# Editing a nanobody against a Bacteroidales lipocalin-like domain-containing protein

Target sequence: MVCMTWGCDKKWPINGNLDGYWQLMTVETKANGTKTDCHRMYMGIQLHMVELTDLGGNGYKSFFGEFSYDEDQDIVIIKNLKGKNATSDDGQLAAIPDLNPYGINAQETVFKVVKADGKALILESDYARLTLRSF

Starting nanobody (VHH, 121 residues): QVQLVESGGGLVQAGGSLRLSCAASGRILSDASYGWFRQAPGKEREFVAVVSPSDTNRDYAHSVKGRFTISRDNAKNTVYLQMNSLKPEDTAVYYCAVGDSSRFRFMFDYWGQGTQVTVSS

Folding the sequences together gives this model.
Amino acid sequence: MVCMTWGCDKKWPINGNLDGYWQLMTVETKANGTKTDCHRMYMGIQLHMVELTDLGGNGYKSFFGEFSYDEDQDIVIIKNLKGKNATSDDGQLAAIPDLNPYGINAQETVFKVVKADGKALILESDYARLTLRSF
Amino acid sequence: QVQLVESGGGLVQAGGSLRLSCAASGRILSDASYGWFRQAPGKEREFVAVVSPSDTNRDYAHSVKGRFTISRDNAKNTVYLQMNSLKPEDTAVYYCAVGDSSRFRFMFDYWGQGTQVTVSS
């Protein structure tokens, strides 16, 4: 049994060093190596949820979706992203071009965890390398 | 700085109803969202319901939609979960949670101790 006691239910975070609040600092697309400095854009990770939000007035949309972390393989999967005002039961997924500013180009994205020390987080997919800083 | 205390759990037969309460105290932001989560034995904690500060944006896990209702009473700093048509698979410890800011809708910084709900067939 994975977690048997009430104290185990209080233990936080389940995603280890990936859990918490992150500022997205840069997005580097792999096809052309273009590196974009992000302005007040954020990723929140908790339990099996991820939230992407624009607080910088960049005109980007905000989203939430499913997050899973395989610690043994050091792999993250982000999928089923929906607009921030949708319900979790809503079947309409976010349009891919709206996700591109966050370094995401598919509704299911597999990231390798390049670095996760609690202060810096670097995630890399076939599409992009994301550099994040805890805040 | 914020304390959350759940109550109202217990043993109920399938098809029955329970109402959970979560009393919040301490420094609570007026623009915080509240949520309910649950954890069954051998499973990870999962989302059940969330309500926005204005009580105009509510969301539910698919498995409970139409049966469970989240509501809040801001005057009492209390959030409720009305659970109807209960099923054995609803058996879990139920946790209340509240966020620390309006930056995120689905991030929760403070968690209660949980209240056990057991649904017998």

The site spanned target strands bearing Tyr21, Gln46, Met49, Glu51 and Phe64, with neighbouring loops. The binder's CDR3 lay against these strands, while its CDR2 reached the target loop around Ser88. Numbering is sequential along each chain, not by an antibody scheme.

All structures and binding outcomes here were computed, not measured. Each design was built on and compared with the parent, the best design up to that point.

## The middle of CDR3

The first design, p.Arg105Ile, left predicted binding about the same. Arg105 had hydrogen-bonded to the backbone of target Lys84 and Ala86. Isoleucine packed against Lys84 instead and kept the main-chain bond to target Glu51, in a slightly different pose. Hydrophobic packing apparently could stand in for the polar contacts. The parent was retained.

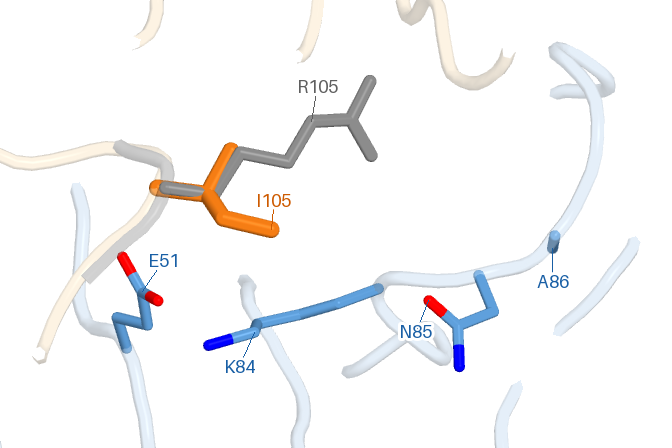
The p.Arg105Ile edit beside target Glu51, Lys84 and Ala86, with the old side chain gray, the new one orange and target residues blue. Throughout, dashed lines are the polar contacts of just the one model drawn; the discussion ignores those that don't recur across predictions.

The pair p.Phe106Arg/p.Phe108Leu was predicted to weaken binding greatly and was dropped. Phe106 had packed against target Met49 and Phe64, and the main chain of Phe108 had bonded to target Gln46. The variant had no reliable pose. A charged arginine would suit that hydrophobic patch poorly, though either edit could have contributed.

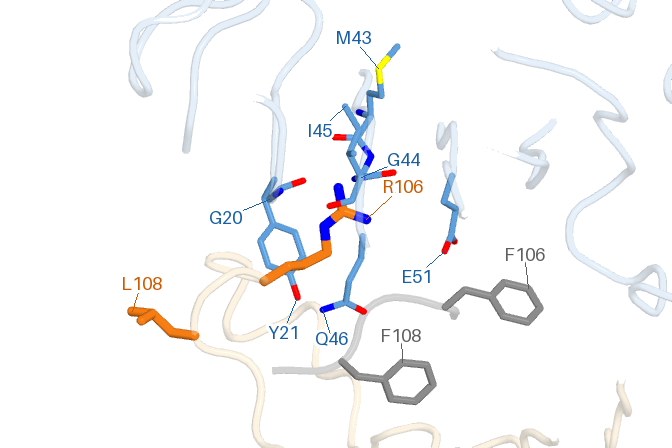
The p.Phe106Arg/p.Phe108Leu variant laid onto the parent's pose, near target Tyr21, Gln46 and Glu51.

## CDR2 and position 106

With p.Asn57Asp, predicted binding was essentially unchanged, as was the parent. Both side chains only grazed target Asn85, so the added charge probably had little to act on.

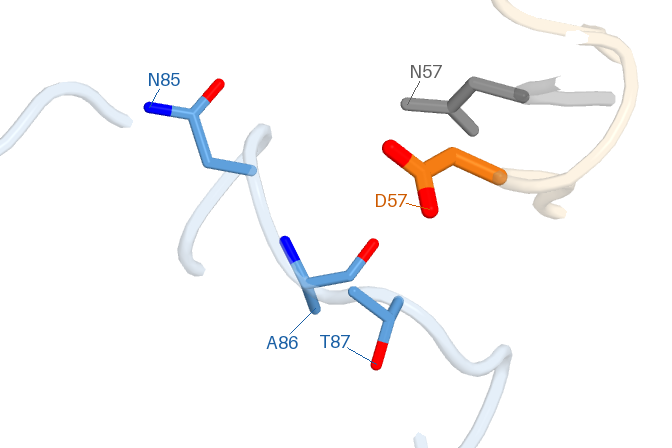
The p.Asn57Asp edit beside target Asn85, Ala86 and Thr87.

A large predicted weakening followed p.Phe106Val, which was discarded. No dependable pose remained. Valine is hydrophobic but short and β-branched, and it may have failed to reach target Met49 and Phe64 as the ring had.

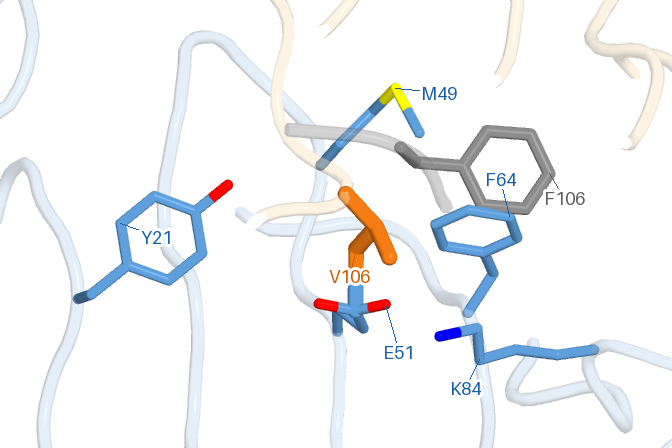
The p.Phe106Val edit with target Met49, Glu51 and Phe64.

The combination p.Asn57Ser/p.Phe106Tyr was predicted to strengthen binding and became the parent. Ser57 had no lasting target contact, while Tyr106 preserved the packing on target Met49 and Phe64 and the main-chain bond to Glu51. As the pose shifted, binder Arg103 gained a main-chain bond to target Thr53, and binder Met107 exchanged target Gly20 for Met49 and Val50. The edits' separate shares were unknown.

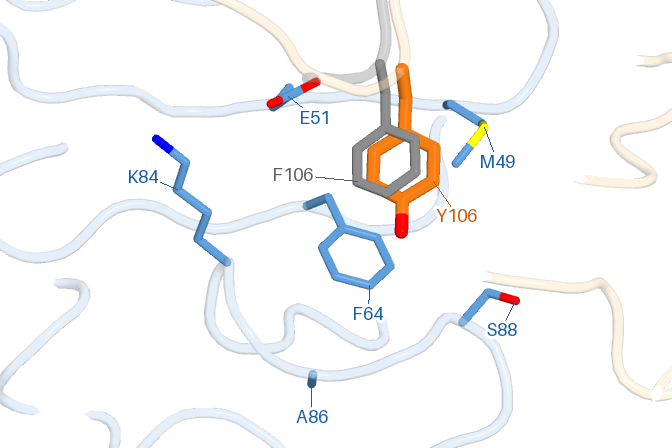
The p.Phe106Tyr edit among target Met49, Glu51, Phe64 and Lys84.

Next, p.Asp59Asn was predicted to weaken binding and was set aside. Asp59 had packed against target Thr87 and Ser88 and hydrogen-bonded to Ser88. Asn59 lay against target Lys82 in a different pose. The neutral amide may have held the Ser88 loop less well than the carboxylate in this parent.

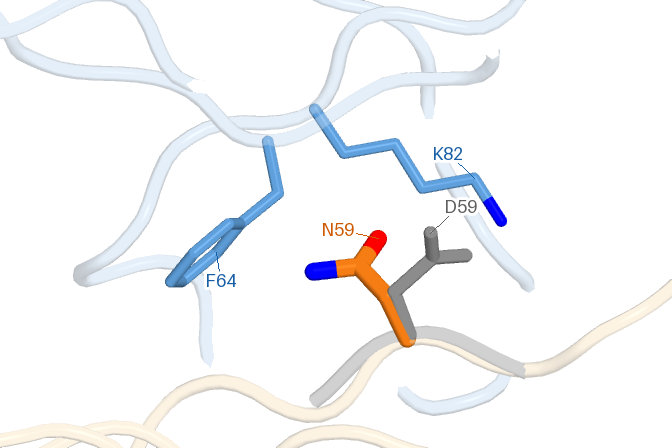
The p.Asp59Asn edit near target Phe64 and Lys82, with the old binder laid onto the new pose.

## Along CDR3

For p.Arg103Tyr/p.Arg105Asp, the prediction was much weaker binding, so the parent stayed. Tyr103 still packed against target Leu55 and Phe135 but lost arginine's contacts with Tyr42 and Thr53. Asp105 kept the main-chain bond to target Glu51, lost the bond to Lys84, and put a negative charge near that glutamate. The pose shifted, and binder Asp59 and Tyr60 lost their bonds to target Ser88. Charge repulsion was a plausible cause, although neither edit was tested alone.

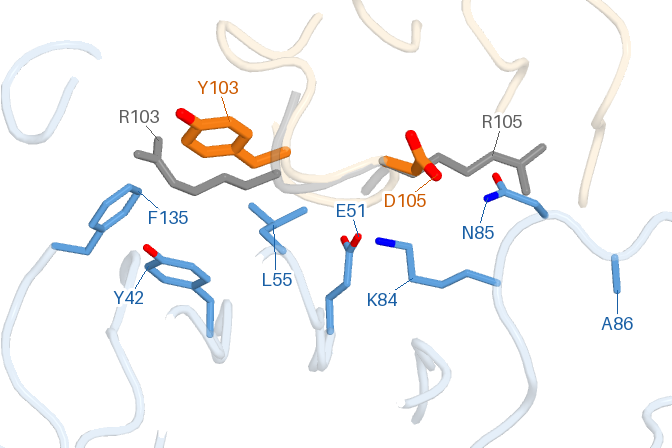
The p.Arg103Tyr/p.Arg105Asp edits with target Glu51, Leu55, Lys84 and Phe135.

The design p.Phe108Leu/p.Asp109Phe was predicted to weaken binding sharply and was not kept. In the parent, Phe108 made its main-chain bond to target Gln46, and Asp109 packed against and hydrogen-bonded to target Tyr21. The variant could not be placed reliably. A phenylalanine side chain cannot replace that hydrogen bond, but the leucine may also have mattered.

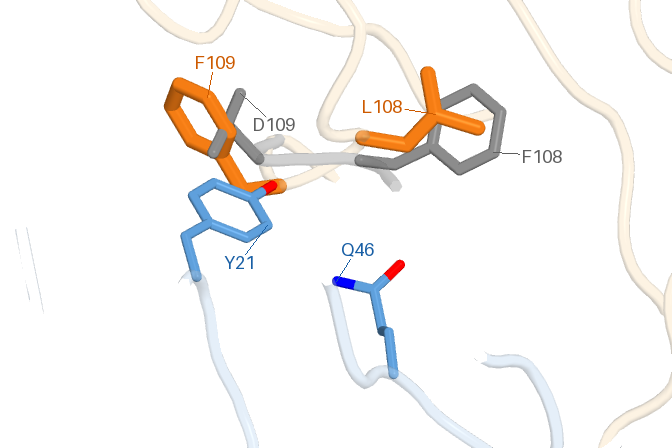
The p.Phe108Leu/p.Asp109Phe variant laid onto the parent's pose, beside target Tyr21 and Gln46.

On its own, p.Phe108Tyr was predicted to weaken binding greatly and was rejected. The main-chain bond to target Gln46 survived. Elsewhere, binder Lys65 lost its salt bridge to target Asp89, and binder Arg103 its bond to target Thr53. The local contacts did not explain so large a cost for one hydroxyl.

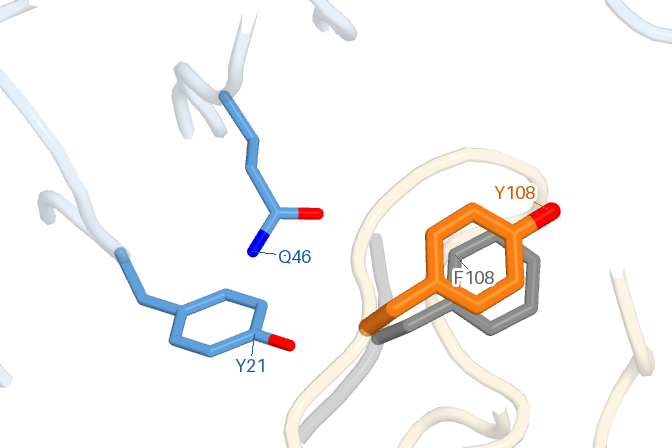
The p.Phe108Tyr edit beside target Tyr21 and Gln46.

The edit p.Phe104Tyr brought a steep predicted weakening and was abandoned. Phe104 had nestled among target Tyr21, Tyr42, Met43, Gly44 and Glu51, whereas the variant yielded no trustworthy pose. This pocket may have lacked room or a hydrogen-bonding partner for the hydroxyl.

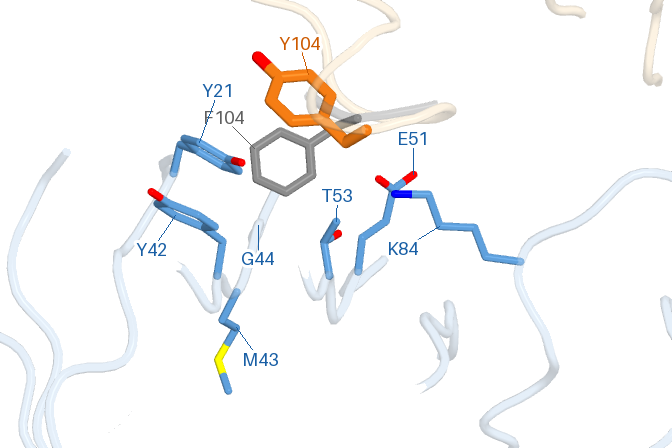
The p.Phe104Tyr edit among target Tyr21, Tyr42, Met43, Gly44 and Glu51.

With p.Tyr106Leu/p.Tyr110Asn, binding was predicted to weaken, and the parent stood. Leu106 retained the packing on target Met49 and Phe64 and the main-chain bond to Glu51. Neither residue at binder position 110 touched the target steadily. Leucine may have covered the patch less fully than a ring, or Tyr110 may have supported the loop's shape; the contacts did not decide this.

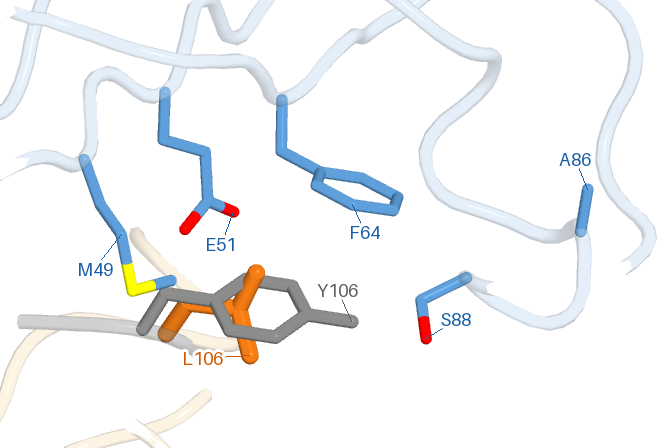
The p.Tyr106Leu edit with target Met49, Glu51 and Phe64.

## Around the target loop from Lys84 to Asp89

The pair p.Asp59Asn/p.Arg105Met was predicted to strengthen binding and was carried forward. Asn59 gave up aspartate's bonds to target Ser88 and only brushed the surface. Met105 kept the main-chain bond to target Glu51 and packed against Lys84, where arginine had hydrogen-bonded. Binder Ser57 gained a bond to the backbone of target Asn85, and binder Phe37 and Phe104 gained packing on target Met49 and Phe135, respectively. Binder Tyr60 lost its bond to target Ser88, Arg103 its bond to target Thr53, and Tyr106 its packing on target Met49.

Since p.Asp59Asn alone had been unfavourable in this same parent, the gain depended on adding methionine, whose flexible chain may suit the aliphatic part of Lys84. Whether methionine would have helped without Asn59 was untested.

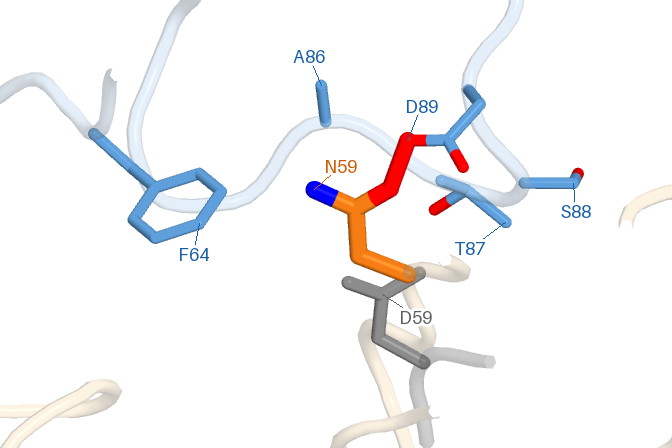
The p.Asp59Asn edit near target Phe64, Ala86, Ser88 and Asp89.

## CDR3 from position 103 to 108

Binding was predicted to weaken severely with p.Tyr106Val/p.Phe108Leu, and the design was dropped. In this parent, Tyr106 packed against target Glu51, Phe64 and Lys84 and hydrogen-bonded to the Lys84 backbone, while Phe108 packed against target Met49. No credible pose emerged. Valine at 106 had been costly by itself earlier, so leucine's part remained uncertain.

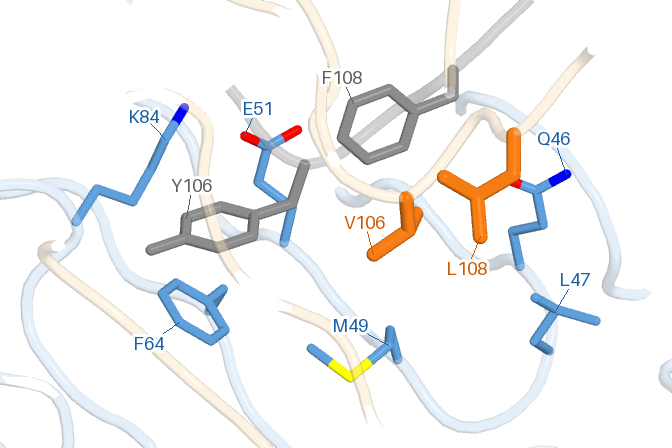
The p.Tyr106Val/p.Phe108Leu edits with target Gln46, Met49, Glu51, Phe64 and Lys84.

The edit p.Arg103Gly was predicted to strengthen binding and gave a new parent. Glycine kept the main-chain bond to target Lys84 but shed arginine's packing on target Leu55 and Phe135, and binder Phe104 lost contact with target Gly44. These losses did not explain the gain. Glycine may have eased the loop's backbone geometry or spared the cost of ordering a long, charged side chain.

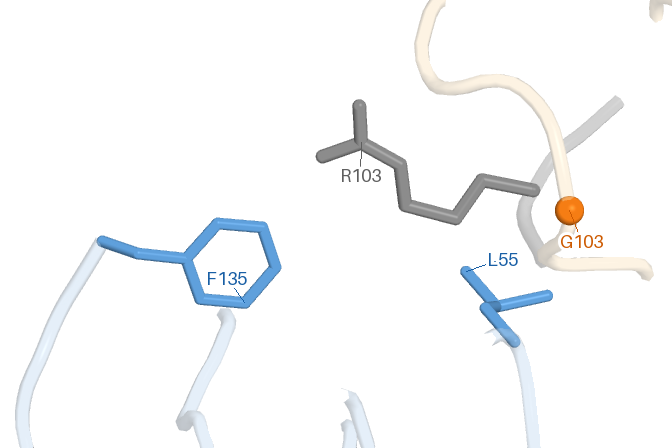
The p.Arg103Gly edit beside target Leu55 and Phe135.

For p.Tyr106Arg, predicted binding was far weaker, and the parent was kept. Tyr106 had packed against target Glu51, Phe64 and Lys84, but the arginine variant had no reliable pose. Although a glutamate lay nearby, this position apparently needed a broad, uncharged surface more than a complementary charge.

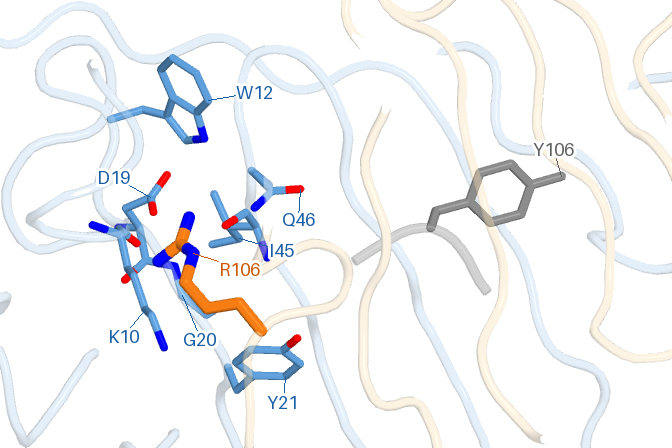
The p.Tyr106Arg variant laid onto the parent's pose, with target Trp12, Tyr21, Ile45 and Gln46.

## The resulting complex

The best design carried p.Asn57Ser/p.Asp59Asn/p.Arg103Gly/p.Arg105Met/p.Phe106Tyr. It was predicted to bind far more strongly than the starting nanobody, with a confidently modelled interface.

Final sequence: QVQLVESGGGLVQAGGSLRLSCAASGRILSDASYGWFRQAPGKEREFVAVVSPSDTSRNYAHSVKGRFTISRDNAKNTVYLQMNSLKPEDTAVYYCAVGDSSGFMYMFDYWGQGTQVTVSS

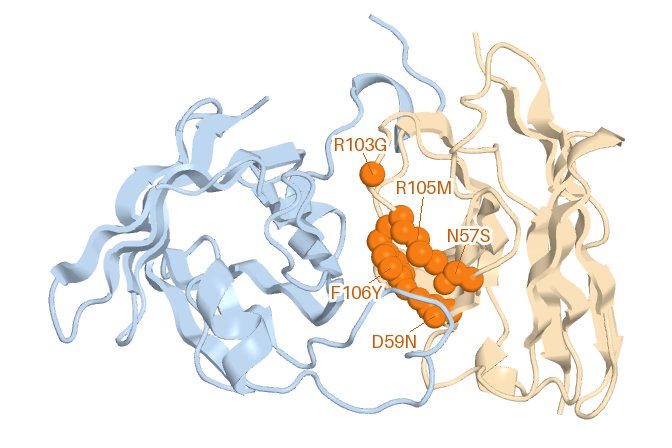
The whole final complex, with the target pale blue, the binder pale orange and side chains that differ from the start as orange spheres.

## What this target wants from a binder

The predictions favoured a largely hydrophobic CDR3 whose main chain hydrogen-bonded to target Lys84, Glu51 and Gln46. Binder position 104 preferred phenylalanine against target Tyr21, Tyr42 and Phe135, and position 106 an aromatic ring against target Phe64. Phenylalanine was also favoured at 108, where every design replacing it fared much worse. Glycine was preferred over arginine at 103. Position 105 accepted hydrophobic side chains against target Lys84, with methionine favoured in company with Asn59.

Binder Met107 packed along target Gly44 to Gln46, and Asp109 bonded to target Tyr21. Framework residues Phe37, Phe47 and Trp111 together covered target Trp12, Leu47 and Met49. These contacts were present in the final model, but their side chains were never tested singly. In CDR2, position 57 was tolerant and position 59 depended on context.

The predictions argued against tyrosine at binder positions 104 and 108, and against valine or arginine at 106. Less certainly, because the edits came in pairs, they disfavoured an acid at 105 beside target Glu51 and the loss of aspartate at 109.